Researcher: A tyrosine on one of the target's strands lies between two helices of our minibinder, touched by both. The target is a YmaF family protein from Bacillota.

Target sequence: MDSYRGRYPYRRNHIHEYEGATTFNDGHIHRYKGYTGRPIPTGAGHVHYYRGYTTLNDRHRHEYYGYTSVPIPVPGGHIHYINGRTTYVDGHIHRYEDRVSQQIYR

Starting binder: RSEQEKQIAAYKEFNRLVQRVLDRAERNGRRRDDPELQRALEELERFARKHPDYAPAFKDFMREIKERS

Modeller: That is the target's Y67. Binder helix 1 runs along its strand and hydrogen-bonds to exposed backbone, while helix 3 meets the tyrosine's side chain and the loop around the target's I40. All structures and binding effects here are computed, and none has been checked by experiment.

Researcher: What does K12→I do in helix 1 of the binder?

Modeller: Computed binding stays about level. The lysine only grazes the target's Y81, and isoleucine finds no lasting partner, so its hydrophobic surface seems to go unused.

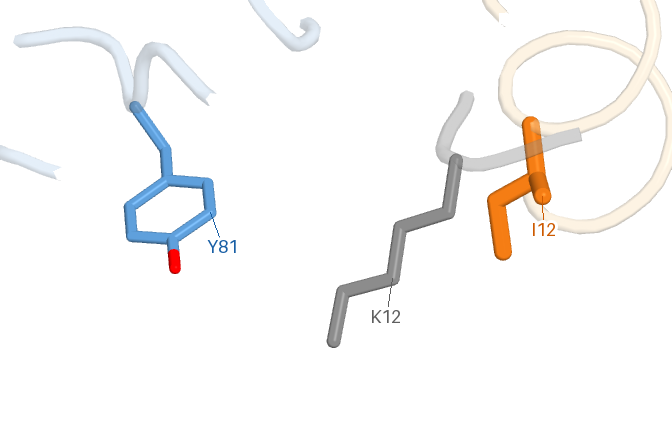
The binder's K12→I near target Y81, with the old side chain gray, the new one orange and target residues blue. Dashes in these pictures mark polar contacts in a single prediction; a bond that most other predictions lack is treated as absent in the text.

Researcher: And R68→N, in helix 3?

Modeller: It is predicted to be harmless. The arginine hydrogen-bonds to the target's Y49 but also sits near the like-charged R51, so benefit and cost may cancel. The asparagine's placement is too uncertain to interpret.

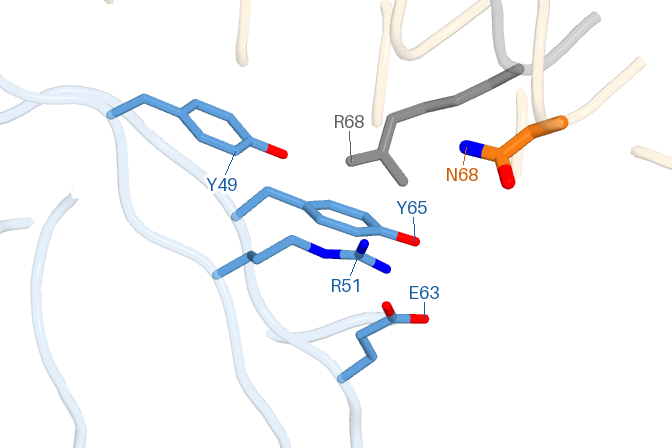
R68→N with target Y49, R51, E63 and Y65.

Researcher: What about D23→E in helix 1?

Modeller: Predicted binding is essentially unchanged. Both acids form a salt bridge with the target's R85, which appears to accept either length.

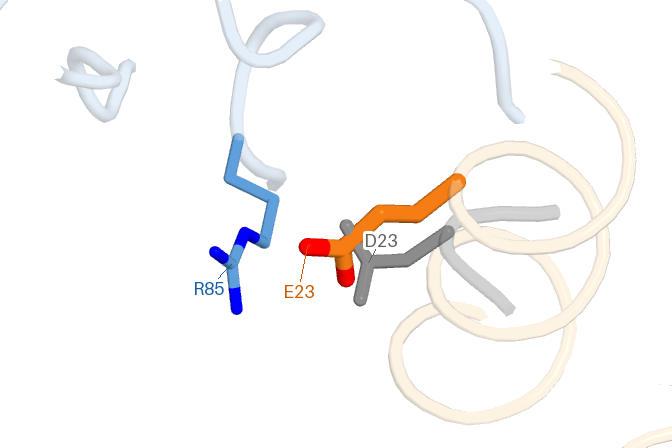
D23→E beside target R85.

Researcher: How does the loop swap D53→I fare?

Modeller: Computed binding hardly moves. Aspartate rests against the target's G43, whereas isoleucine reaches A44 and V70. Other contacts come and go, including a loss between binder P56 and target P41, with no net advantage.

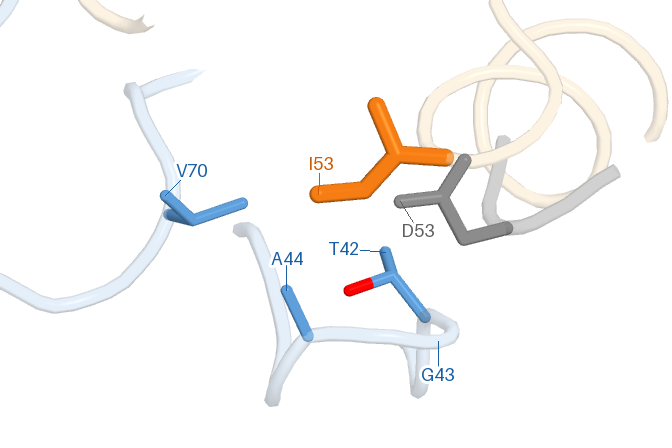
D53→I with target T42, G43, A44 and V70.

Researcher: And Q7→D, early in helix 1?

Modeller: This mutant is expected to bind about as well as the parent sequence. Glutamine brushes the target's A44 and V70, and aspartate settles against A44. Binder Y11 gains backbone hydrogen bonds, without evident benefit. The starting design remains the parent sequence.

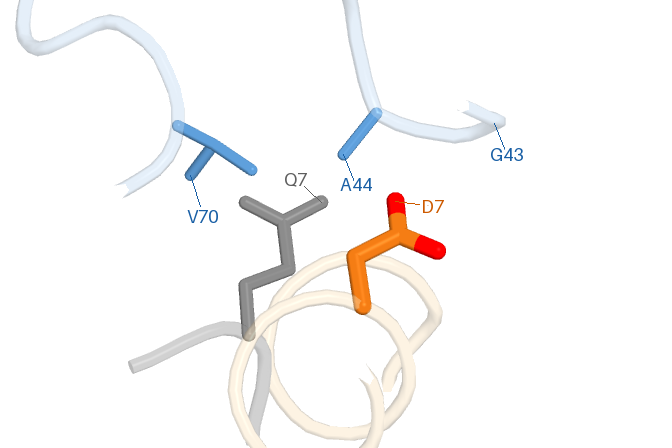
Q7→D with target G43, A44 and V70.

Researcher: What happens with P56→N in helix 3?

Modeller: The swap is predicted to strengthen binding, and it enters the parent sequence. Proline simply leans on the target's P41. Asparagine keeps that contact and adds a hydrogen bond to P41's backbone. Proline has no hydrogen to donate, so the new amide is a plausible source of the gain.

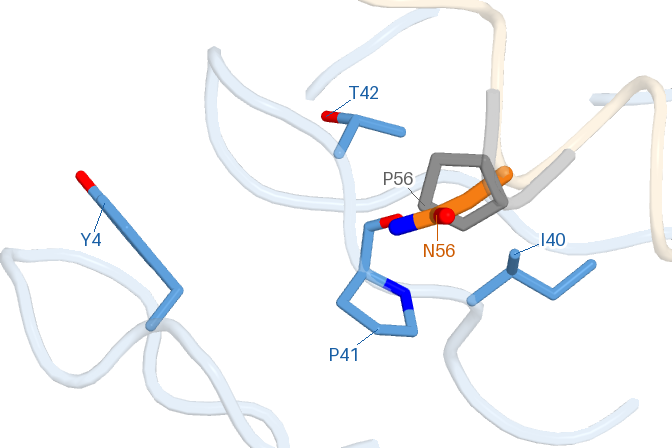
P56→N with target Y4, I40, P41 and T42.

Researcher: What about N15→D in helix 1?

Modeller: Computed binding goes down, so N15 stays. It lies against the target's G66 and Y67 and hydrogen-bonds to the backbone of Y67 and N83. The aspartate cannot be placed reliably, but chemistry suggests a reason: an amide both donates and accepts hydrogen bonds, while a carboxylate only accepts them and is costly to bury.

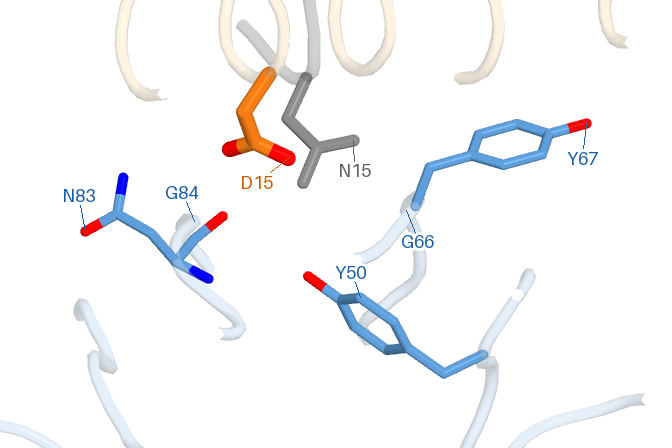
N15→D with target Y50, G66, Y67, N83 and G84.

Researcher: And Y11→E, one turn earlier?

Modeller: That is expected to be a much weaker binder, and it is dropped. The tyrosine covers the target's T68, S69, Y81, I82 and N83, hydrogen-bonding to the backbone of Y81 and N83. There is no trustworthy placement for glutamate. Its charge may suit this stretch of backbone poorly, since it cannot donate to carbonyl oxygens.

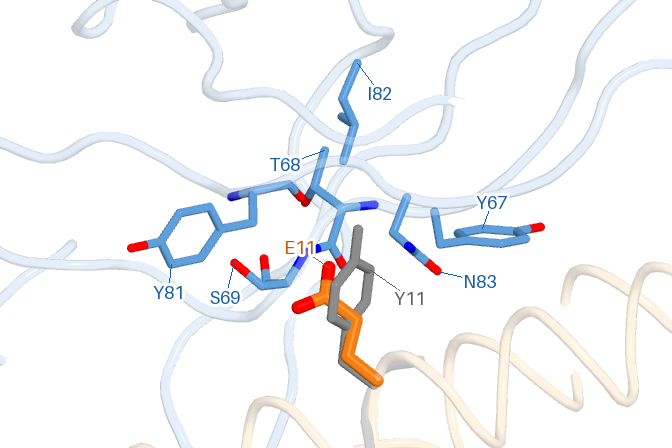
Y11→E, overlaid on the parent sequence's pose, with target Y67, T68, S69, Y81, I82 and N83.

Researcher: How about D60→H in helix 3?

Modeller: Predicted binding is stronger, and H60 joins N56 in the parent sequence. Aspartate touches the target's I40 and Y67 and hydrogen-bonds to Y67. Histidine preserves all that and also reaches Y49. A polar ring probably suits these hydrophobic and aromatic neighbours better than a carboxylate. Binder Q19 also gains a hydrogen bond to the target's N83 backbone.

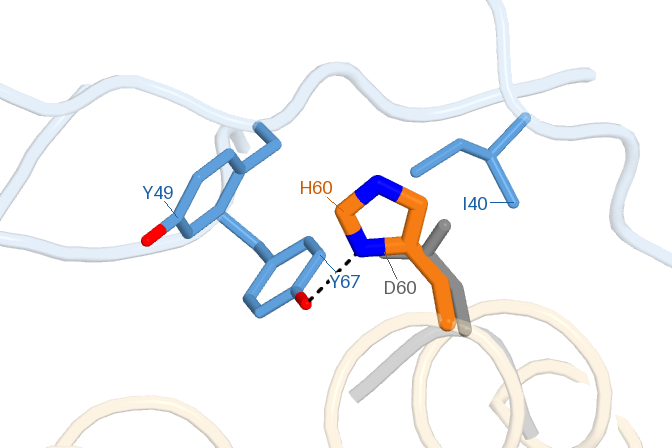
D60→H among target I40, Y49 and Y67.

Researcher: What does L22→M change in helix 1?

Modeller: It makes no real difference to computed binding. Leucine and methionine both lie against the target's Y65, and either hydrophobic side chain seems adequate.

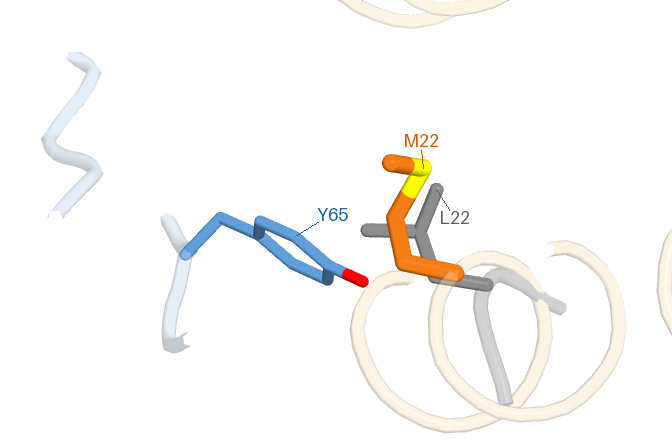
L22→M beside target Y65.

Researcher: And I8→L, in the same helix?

Modeller: The prediction is that it is harmless, with no gain. Isoleucine has no consistent partner, while leucine meets the target's Y81. Binder Y11 picks up contact with the target's Y67, but binder Q19 loses its bond to N83, so the changes may offset each other.

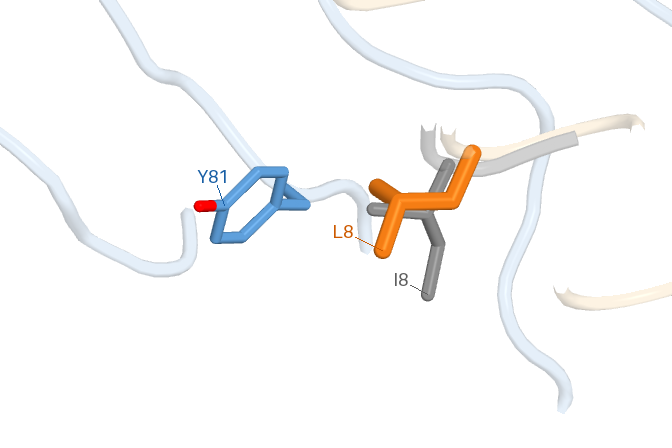
I8→L beside target Y81.

Researcher: What if K12→R is the swap in helix 1?

Modeller: It is predicted to be harmful, although the charge is conserved. Lysine skims the target's N83, and arginine holds no stable contact. Nearby, binder N15 loses its close fit against the target's G66 and Y67, and binder Q19 its bond to N83. Since isoleucine was tolerated earlier, arginine may be disturbing its neighbours rather than removing anything essential.

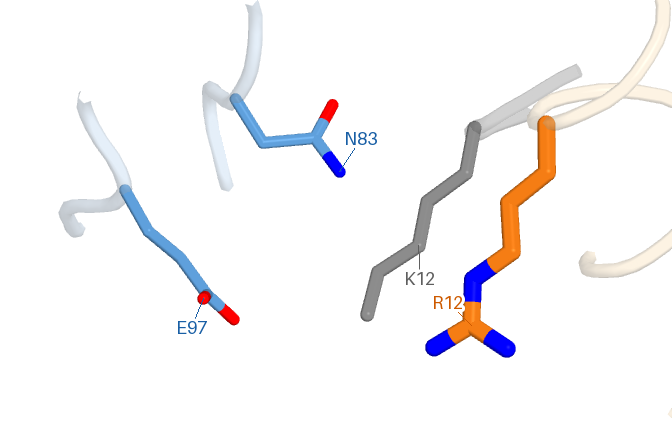
K12→R with target N83 and E97.

Researcher: Back in the loop, what about D53→L?

Modeller: Predicted binding holds steady. Aspartate's contact with the target's G43 gives way to a light touch along T42, G43 and A44. As with isoleucine, a hydrophobic side chain brings no evident reward here.

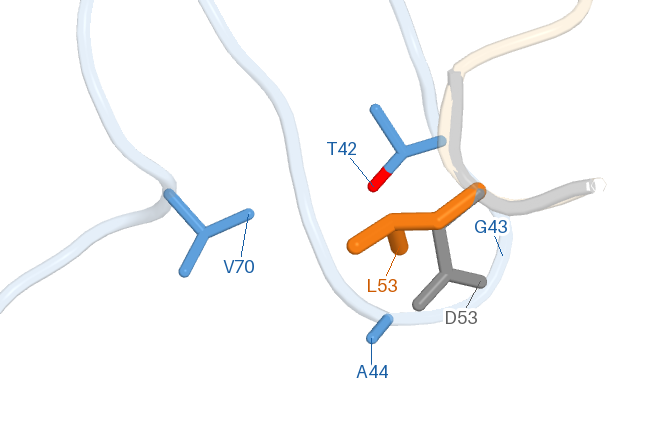
D53→L with target T42, G43, A44 and V70.

Researcher: And D53→R?

Modeller: That one is predicted to weaken binding. Arginine gives up the target's G43 and only grazes T42, while binder A57 loses contact with the target's Y67 and binder Q19 its bond to N83. Losing the acid is an unlikely cause, given the neutral swaps here, so arginine's length or positive charge may be responsible.

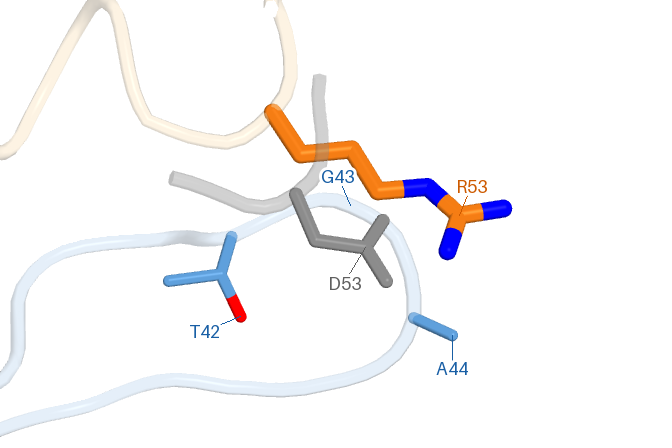
D53→R with target T42, G43 and A44.

Researcher: How does H60→W do in helix 3?

Modeller: Computed binding goes down sharply. Histidine fits among the target's I40, Y49 and Y67, hydrogen-bonding to the last. Tryptophan's position is unresolved, but its double ring may be too bulky for that space.

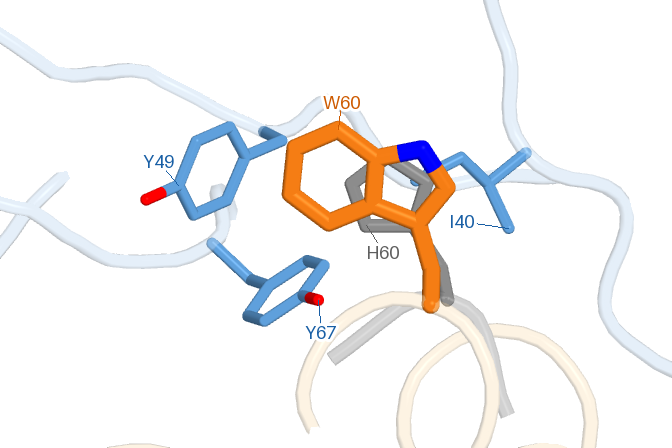
H60→W with target I40, Y49 and Y67.

Researcher: And H60→S?

Modeller: Predicted binding is far weaker, so histidine stays. Serine has no dependable placement either, though it is probably too short to fill the space or reach the target's Y67. Together with aspartate and tryptophan, this suggests a need for a medium-sized side chain that can hydrogen-bond.

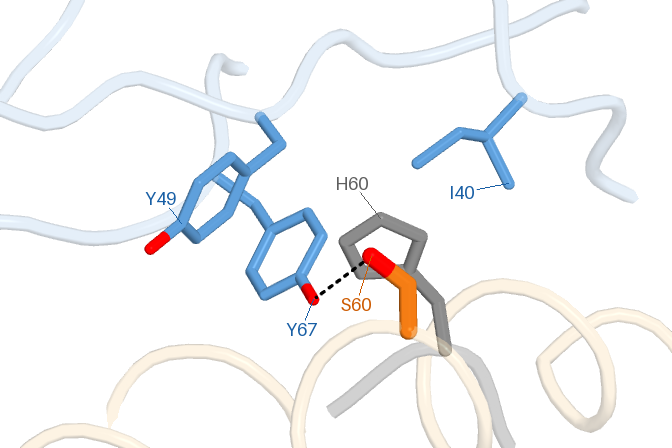
H60→S with target I40, Y49 and Y67.

Researcher: What comes of Y11→N in helix 1?

Modeller: It is expected to be a much stronger binder, and becomes the parent sequence. Tyrosine spreads from the target's T68 and S69 across to Y81, I82 and N83. Asparagine instead hydrogen-bonds to the backbone of Y67 and T68 and to N83, still touching S69. Binder I8 and K12 now meet the target's Y81, and binder V18 meets Y65, although binder Q19 loses its backbone bonds and N15 some contact with the target's Y67. A compact amide may let the helix seat better. Glutamate's result suggests that removing the ring is not enough, and that a neutral hydrogen-bond donor matters.

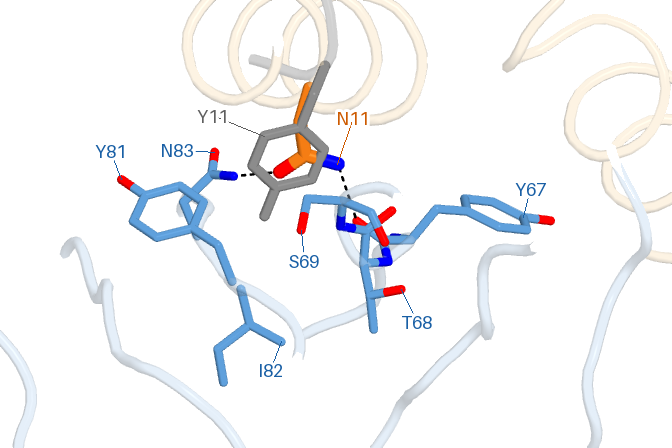
Y11→N with target Y67, T68, S69, Y81, I82 and N83.

Researcher: Which design is best overall?

Modeller: The one carrying Y11→N + P56→N + D60→H. Its predicted binding is far stronger than the starting design's, and its interface is modelled with confidence.

Final binder: RSEQEKQIAANKEFNRLVQRVLDRAERNGRRRDDPELQRALEELERFARKHPDYANAFKHFMREIKERS

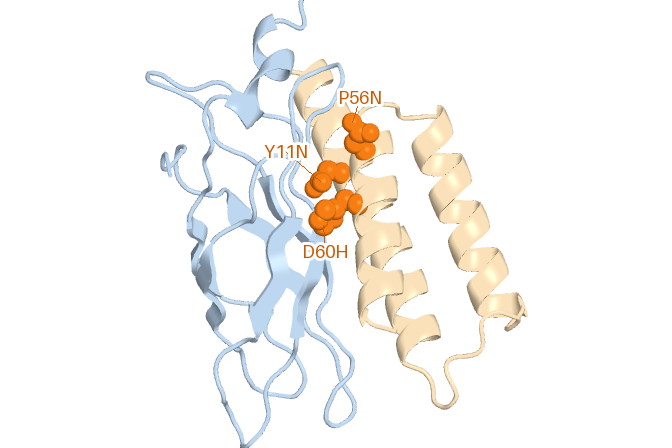
The whole final complex, with the target pale blue, the binder pale orange and side chains that differ from the start as orange spheres.

Researcher: So what does this target want from a binder?

Modeller: The predictions favor neutral amides facing exposed backbone: binder N11 and N15 along the target's Y67, T68 and N83, and binder N56 at the target's P41. They favor histidine at binder position 60, between the target's I40, Y49 and Y67.

Around those, binder F14, V18, L22, A57 and F61 give hydrophobic cover to the target's Y65 and Y67, though of these only position 22 was varied. Binder D23 pairs with the target's R85, where glutamate also serves, and binder K12 ends up paired with the target's E97.

Binder positions 7, 8 and 68 look tolerant on limited evidence, and extra hydrophobicity at 12 or 53 brings no predicted gain. The swaps to avoid are acids at 11 or 15, arginine at 12 or 53, and a much larger or smaller side chain at 60.